# Reading a nanobody's interface with cystatin

The site on this fish cystatin (from Cyprinoidei) poses a problem of mixed chemistry. Its strands display aliphatic and aromatic side chains, while a helix carries acidic ones, so a binder must cover nonpolar surface without stranding polar groups away from water.

Target sequence: MNTEMLKCGEWTPEEPITPEEEDICLKMKSDIEKKAGVTFKAYIPLSFRTQLVSGTNHLVKVYVGVGVCVHAMIYEALPCSGRKMTVTGVQHPKIACEPLIPFGH

Starting nanobody (VHH): QLQLVESGGGLVQPGGSLRLSCEASGSVSSIIYEAWYRQAPGKQRELVAIILIDGSTDYADSVKGRFTISRDNAKNTVYLQMNSLRPEDTAIYYCAATREGQRITNPHWGKGTPVTVSS

Predicted starting complex, target first:
């Protein structure tokens, strides 16, 4: 049991992409592009962080080519609310090696 | 078909070095992501290092500063230079590659090359 990953309000460390987080990145691609104002030709999910709230915030790092990443904040509602996902923010362009730093806007 | 063959594993003392190789053959032109993973006995497979088609790299925190991933495009070969090896680096090391349109988390896998770091 990983009790440190269950602390409400705290962000997990940056972790390599998992199948579940890759699914989220792929599902939300068009919404991320809309907020970034650009269509990405390359789209390679690399890593993520999560924060447990009333639902889950997913902060994801996706490589979008030419040494550039996008960082996106995706809110996932609780299961009782249908797990609706919303892209709440993006940071683009980011240099590919930049760490994931939570943002709230 | 894409095939990946690892080599260079073996037994080494702590503080030593090894260089792993992964030669890709077959459908290599669409590879967009290559990586090294490792799996220690009783543990889950974990990402060690990645290299992207443009040469961008990243590493697990546990190996930063000690391991270096690189690629020779002429030989279709990815390397993992492992320095300052520790007993906790003991694992089977796997090469992985993802082609355009495939999932990063469901890559093509090599069969693995064992690395033992032991006094």
């Amino acid at each position: 049991m990983n009790t440190e990953m269950l602390k409400c309000g705290e962000w997990t460390p940056e972790e390599p992409i998992t199948p579940e987080e890759e699914d989220i990145c792929l599902k939300m691609k068009s919404d991320i592009e809309k907020k970034a104002g650009v269509t990405f030709k390359a789209y390679i999910p690399l890593s993520f962080r999560t924060q447990l709230v009333s639902g889950t915030n997913h902060l994801v790092k996706v490589y979008v080519g030419v040494g550039v990443c996008v960082h996106a904040m995706i809110y996932e509602a609780l299961p009782c609310s249908g797990r609706k996902m919303t892209v709440t923010g993006v940071q683009h362009p980011k240099i590919a090696c930049e760490p994931l730093i939570p943002f709230g806007h | 078909q894409l095939q990946l063959v690892e080599s260079g594993g073996g037994l080494v003392q702590p503080g030593g070095s090894l260089r792993l190789s992964c030669e890709a053959s077959g459908s290599v032109s669409s590879i967009i992501y290559e990586a090294w993973y490792r799996q220690a006995p009783g543990k889950q497979r974990e990402l060690v290092a990645i290299i992207l088609i443009d040469g961008s790299t990243d590493y697990a925190d546990s190996v930063k500063g000690r391991f270096t991933i690189s690629r020779d495009n002429a030989k279709n070969t990815v390397y993992l230079q492992m320095n300052s090896l520790r007993p906790e680096d003991t694992a089977i090391y796997y090469c992985a590659a993802t082609r355009e349109g495939q999932r990063i988390t469901n890559p093509h896998w090599g069969k693995g090359t064992p690395v033992t770091v032991s006094s």

All structures and mutation effects here are inferred from a computer model of the interface rather than measured. Numbering is sequential along each chain and follows no antibody scheme. Each round mutates the running best binder, initially the starting nanobody.

## 1. D54Y and T105N

Binder D54, in CDR2, lies against target Y63 and hydrogen bonds to it and the G67 backbone. Binder T105, in CDR3, contacts target I17, T18 and P19 and hydrogen bonds to E22. Do D54Y and T105N weaken predicted binding?

Result: Yes, greatly. The variant has no reliable pose, and neither mutation can be blamed alone.

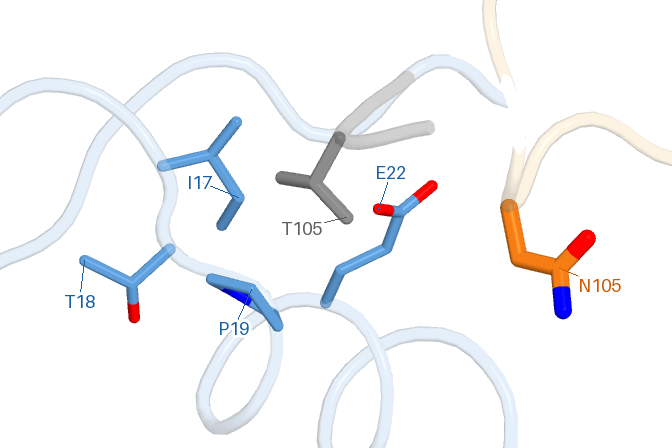
T105N laid onto the earlier design's pose near target I17, T18, P19 and E22, with the old side chain gray, the new one orange and target residues blue. In every panel, a dashed line is a polar contact in that particular model; the description keeps to bonds found in a majority of the models.

## 2. S56T

Binder S56, in CDR2, grazes target Y63 and G67. Is the S56T variant predicted to bind less or more avidly than the running best?

Result: More avidly, and S56T is carried forward. Threonine brushes the same residues plus target A96, contacts too faint to explain the gain.

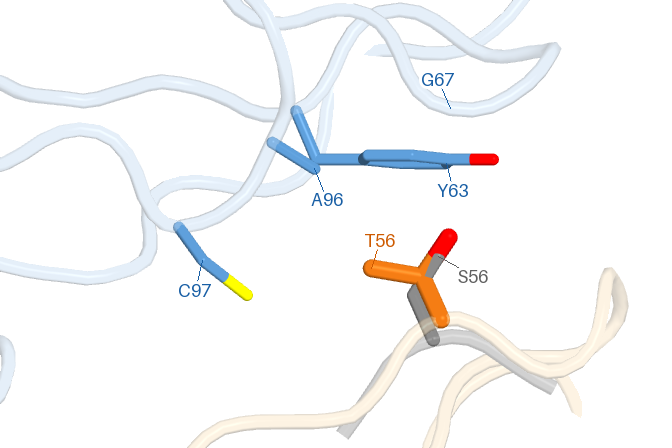
S56T with target Y63, G67, A96 and C97.

## 3. I32F and L52Y

Binder I32, in CDR1, rests on target I44, and binder L52, in CDR2, on target Y63. With I32F and L52Y, how would the binder be expected to fare?

Result: Likely far worse than the running best. No dependable pose emerges. Either aromatic ring may be too bulky for its place.

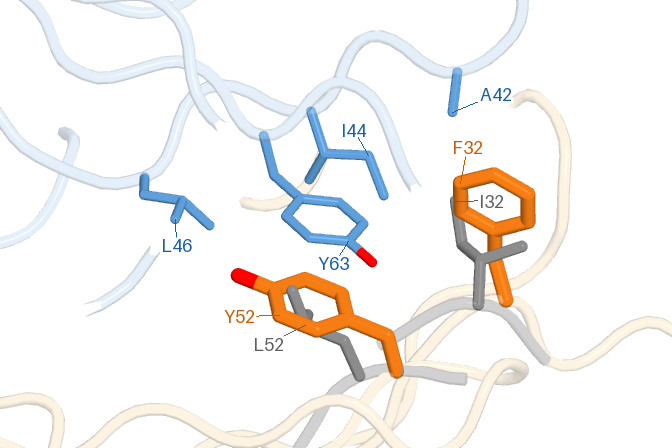
I32F and L52Y with target A42, I44, L46 and Y63.

## 4. T56V and T105S

Binder T56 skims target Y63, G67 and A96, while binder T105 lies along target I17 to P19 and hydrogen bonds to E22. Is predicted binding diminished by T56V with T105S?

Result: No, it is enhanced, and both mutations are kept. V56 settles against target Y63 and S105 preserves threonine's contacts, though binder D54 loses its bond to the target G67 backbone. Valine may suit the aromatic ring better, but neither mutation is tested alone.

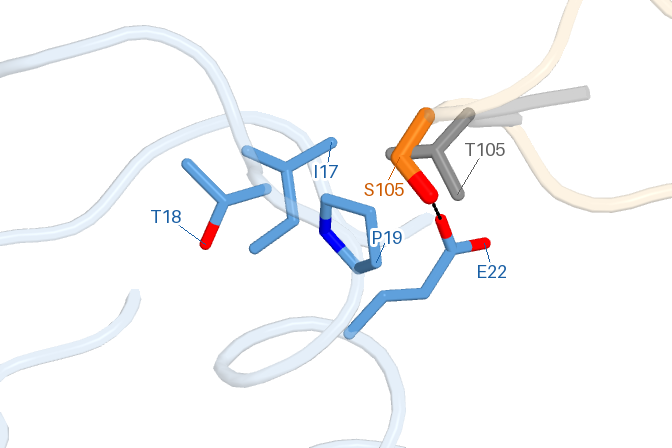
T105S with target I17, T18, P19 and E22.

## 5. V56T and I104V

Binder V56 contacts target Y63. Binder I104, in CDR3, nestles among target I17, E22 and I44, its backbone hydrogen bonding to E22. Is the effect of V56T with I104V on predicted affinity enhancing, neutral or detrimental?

Result: Strongly detrimental. T56 stays against target Y63 and adds a hydrogen bond. V104 keeps target I17 and the backbone bond but loses its packing with E22 and I44. That shorter reach is a plausible cause, though it is not isolated.

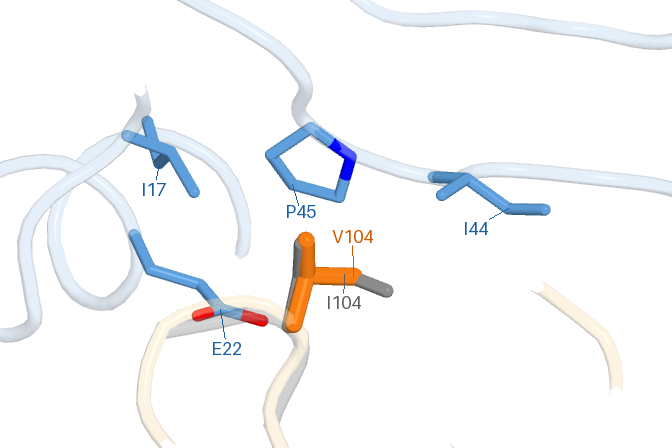
I104V with target I17, E22, I44 and P45.

## 6. L52A

Binder L52 leans on target Y63. Does L52A make the nanobody a weaker binder in the model?

Result: Yes, far weaker. The pose is uncertain, but trimming leucine to a methyl group probably removes nonpolar support from the target's ring.

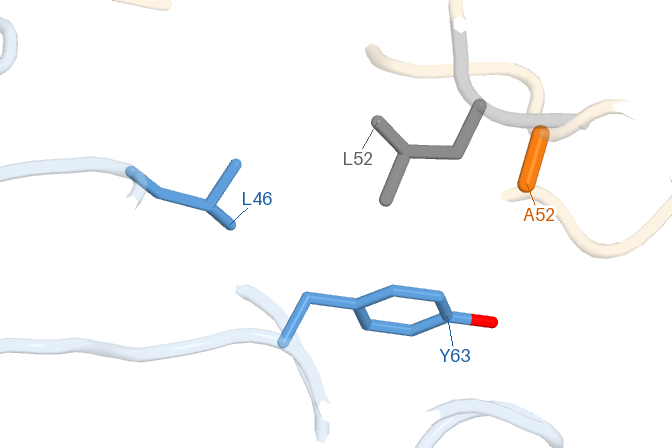
L52A with target L46 and Y63.

## 7. D54S

Binder D54 presses against target Y63, hydrogen bonding to it and now to the V66 backbone. Should the D54S variant bind less or more avidly in the prediction?

Result: Much less avidly. Serine retains only the hydrogen bond to target Y63, which suggests that this bond alone is insufficient.

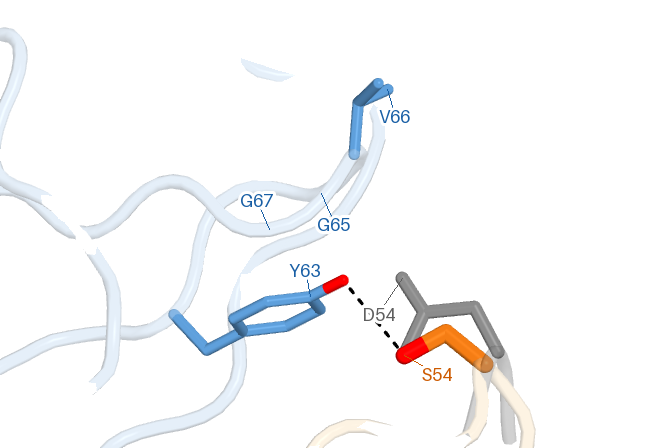
D54S with target Y63, G65, V66 and G67.

## 8. I32E

Binder I32 makes a nonpolar contact with target I44. Were the binder to carry I32E, what would the model expect?

Result: Likely far worse binding. E32 finds no stable partner, and the interface shifts. Binder Y37 replaces binder L47 against target P16, and binder D54 loses its packing with target Y63. Binder R103 leaves target L26, gaining a salt bridge to E22 and a hydrogen bond to the P19 backbone. A charge probably suits the greasy surface of target I44 poorly.

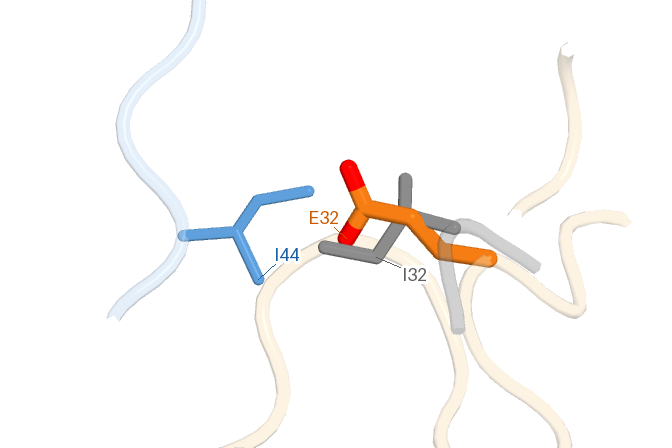
I32E with target I44.

## 9. Y33Q and D58E

Binder Y33, in CDR1, covers target L46, and binder D58, in CDR2, meets target C97. Is modelled binding diminished by Y33Q with D58E?

Result: Yes, severely. No trustworthy pose is found. The lost ring, the longer acid or both could be responsible.

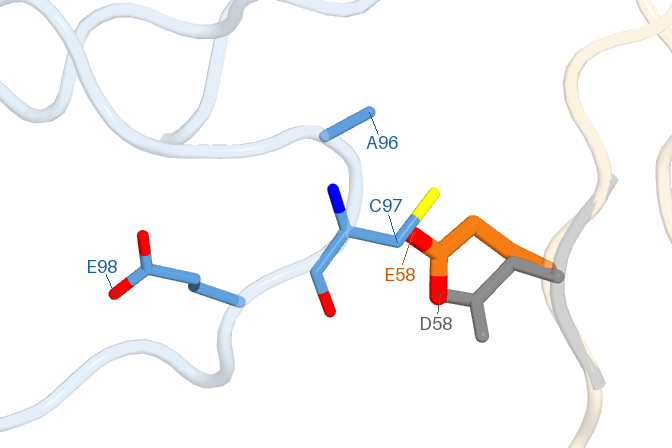
D58E laid onto the earlier design's pose, with target A96, C97 and E98.

## 10. I32T

Binder I32 sits against target I44. How would you classify I32T for computed affinity: enhancing, neutral or detrimental?

Result: Highly detrimental. Threonine only grazes target I44, and binder Y33 loses its contact with target L46. Threonine is branched like isoleucine, so the position seems to need nonpolar bulk as well.

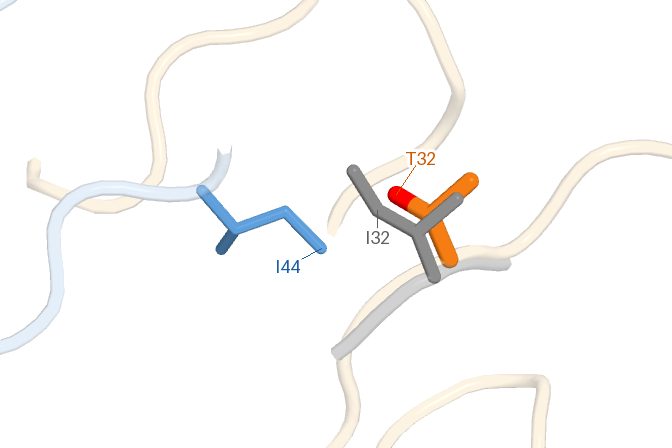
I32T with target I44.

## 11. S105M

Binder S105 fits against target I17, T18 and P19, hydrogen bonding to E22 through both side chain and backbone. Does S105M weaken predicted binding?

Result: Yes, by a wide margin. Methionine keeps the packing and the backbone bond but forfeits the side-chain bond. Binder Y33 also loses target L46, and binder I104 loses target I17. Both the missing hydroxyl and the extra bulk may contribute.

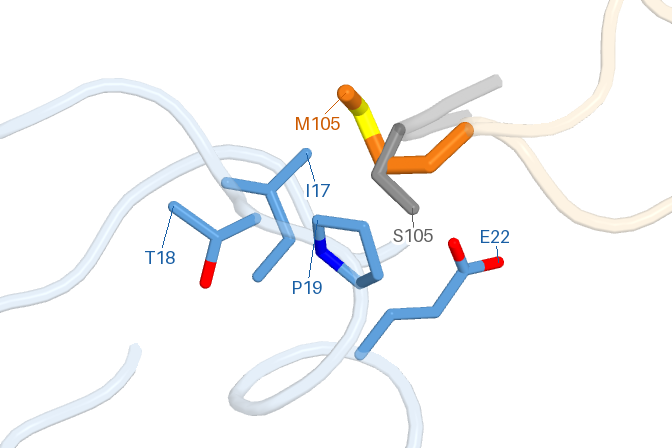
S105M with target I17, T18, P19 and E22.

## 12. D54N and T57R

Binder D54 abuts target Y63 and hydrogen bonds to it and the V66 backbone. Binder T57, also in CDR2, just reaches target C97. With D54N and T57R, is the binder predicted to bind less or more avidly?

Result: Far less avidly. N54 keeps only the bond to target Y63, and R57 still hardly meets target C97. The resemblance to D54S suggests that the carboxylate matters, although arginine may share the blame.

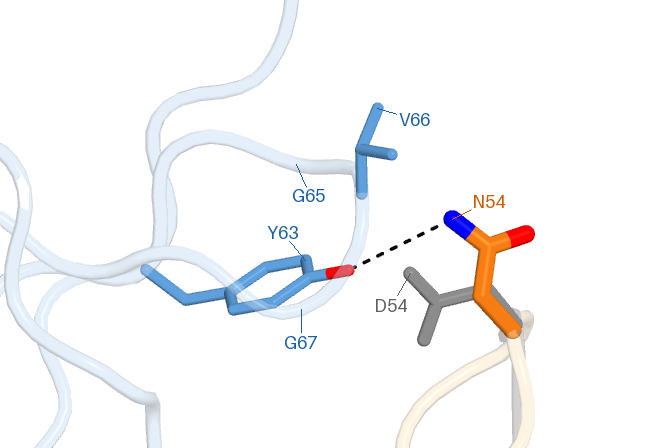
D54N with target Y63, G65, V66 and G67.

## 13. L52Y and R103K

Binder L52 contacts target Y63. Binder R103, in CDR3, lies across target E22 and L26 and forms a salt bridge with D23. How would a binder carrying L52Y and R103K be expected to fare?

Result: Likely much worse than the running best. There is no reliable pose to interpret. L52Y also features in round 3, which makes it suspect, but it is never tested alone.

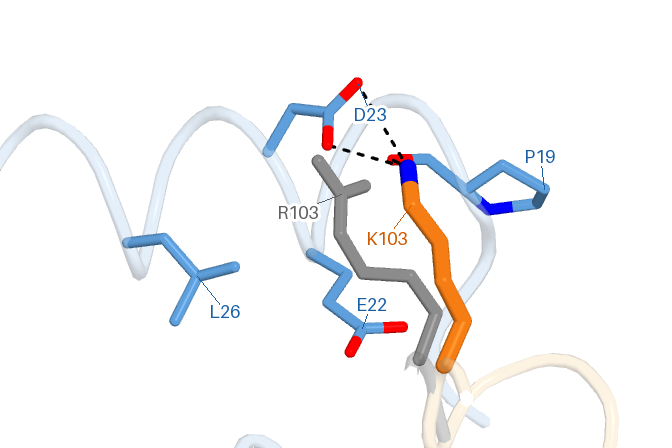
R103K with target P19, E22, D23 and L26.

## 14. I53Y

Binder I53, in CDR2, has no consistent contact with the target. Is predicted binding diminished in the I53Y variant?

Result: No, it is enhanced, and I53Y joins the running best. Tyrosine lies against target I44 and Y63. Its ring probably helps by covering nonpolar surface beyond isoleucine's reach.

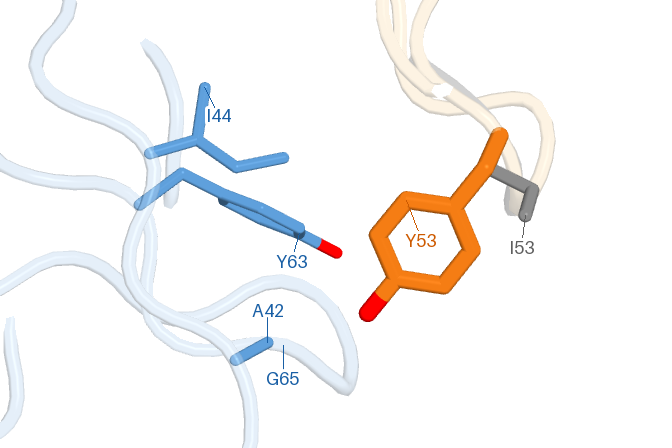
I53Y with target A42, I44, Y63 and G65.

## 15. R103N

Binder R103 spans E22 and L26 on the target helix and pairs with D23. Is R103N enhancing, neutral or detrimental for modelled affinity?

Result: Sharply detrimental. Asparagine retains contact only with target E22. It seems to lack both the length to reach L26 and the charge to complement D23.

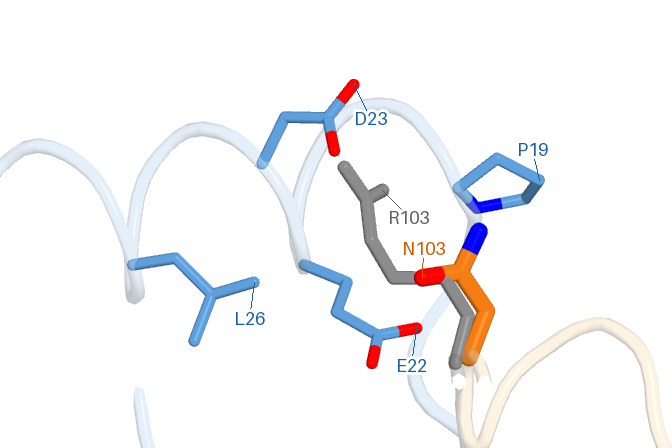
R103N with target P19, E22, D23 and L26.

## 16. D54Y

In the running best, binder D54 touches target Y63 and hydrogen bonds to it. Does D54Y alone weaken computed binding?

Result: Yes, greatly. Tyrosine loses the bond and merely brushes target Y63 and V66, while binder L52 gains contact with target L46. The ring probably cannot reproduce aspartate's compact polar fit.

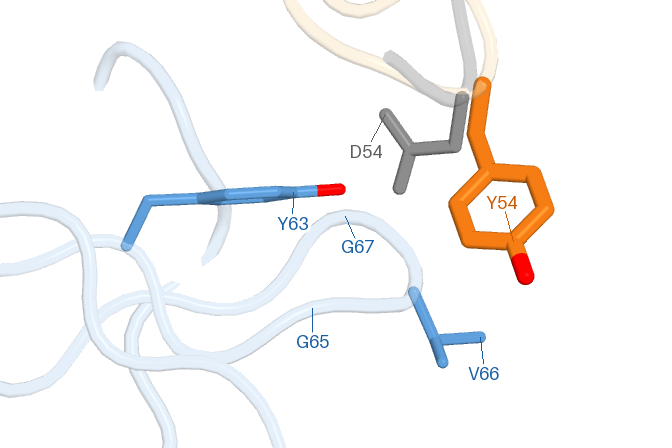
D54Y with target Y63, G65, V66 and G67.

## 17. Y53W

Binder Y53 bridges target I44 and Y63. Is the Y53W variant expected to bind less or more avidly than the running best?

Result: Less avidly. Tryptophan keeps those contacts and adds target A42, but binder I32 loses target I44. The larger ring may gain surface at its neighbor's expense.

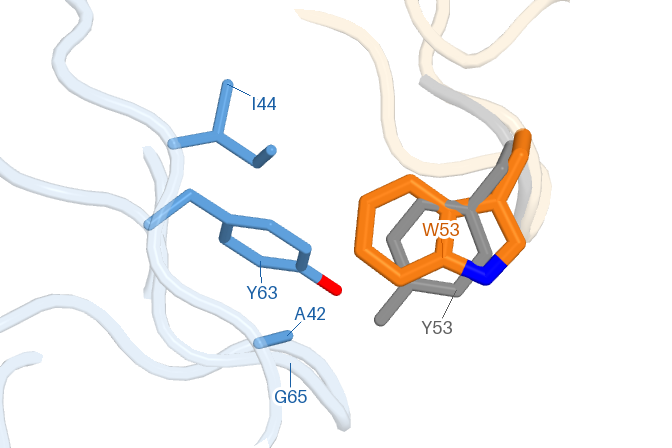
Y53W with target A42, I44, Y63 and G65.

## 18. Y53V and V56M

Binder Y53 rests on target I44 and Y63, and binder V56 also meets Y63. Were the binder to carry Y53V and V56M, how would it fare in the prediction?

Result: Likely worse than the running best. V53 makes no lasting contact, M56 reaches target Y63 and A96, and binder D58 loses target C97. Removing the ring plausibly undoes the gain of round 14, though methionine's share is unknown.

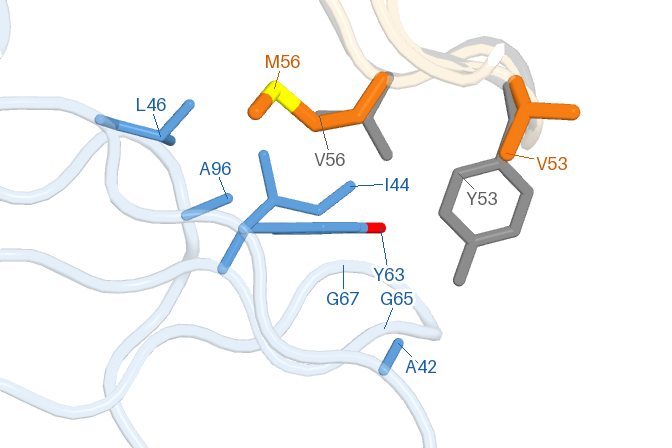
Y53V and V56M with target A42, I44, L46, Y63, G65, G67 and A96.

## 19. Q102Y

Binder Q102, in CDR3, has no regular partner on the target. Is modelled binding diminished in the Q102Y variant?

Result: No, it is about the same, and the running best keeps Q102. Tyrosine only skims target E22, probably too lightly to matter.

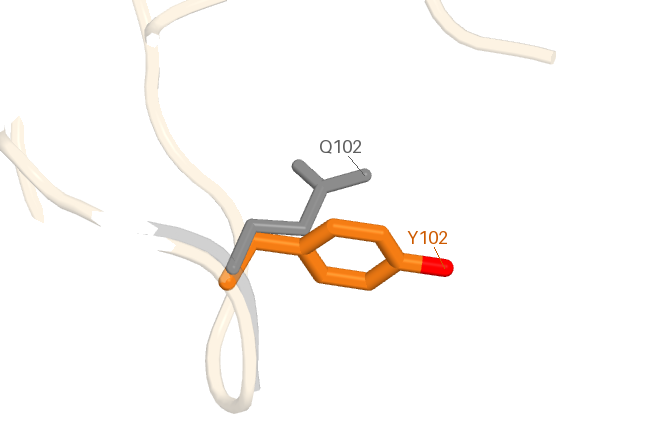
Q102Y, with no target residue near enough to draw.

## What this target wants from a binder

The best design overall comes from round 14. It differs from the start by I53Y, S56V and T105S, is predicted to bind far better, and has a confidently modelled interface.

Final sequence: QLQLVESGGGLVQPGGSLRLSCEASGSVSSIIYEAWYRQAPGKQRELVAIILYDGVTDYADSVKGRFTISRDNAKNTVYLQMNSLRPEDTAIYYCAATREGQRISNPHWGKGTPVTVSS

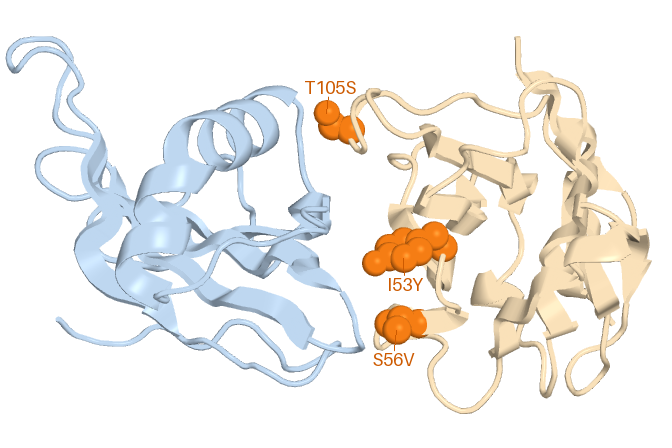
The whole final complex, with the target pale blue, the binder pale orange and side chains that differ from the start as orange spheres.

Over the target's strands, the predictions favor a closely fitted nonpolar cover. Binder I32 and Y53 meet target I44, binder L52, Y53 and V56 meet target Y63, and binder Y33 and I50 meet target L46. Among them, binder position 54 prefers aspartate, which both fits against target Y63 and hydrogen bonds to it. Binder L47 and D58 add contacts with target P16 and C97, respectively, though their individual importance is untested.

At the target's helix and the preceding loop, the predictions favor a long, positive arginine at binder position 103 and a small hydroxyl side chain at 105, serving target D23 and E22, respectively. Isoleucine appears to suit binder position 104, on less direct evidence.

The predictions argue against polarity at binder position 32, truncation at 52 or 103, replacement of the aspartate at 54, and bulk at 105. At 53, they favor tyrosine over both isoleucine and tryptophan, apparently because it reaches the target without disturbing its neighbors.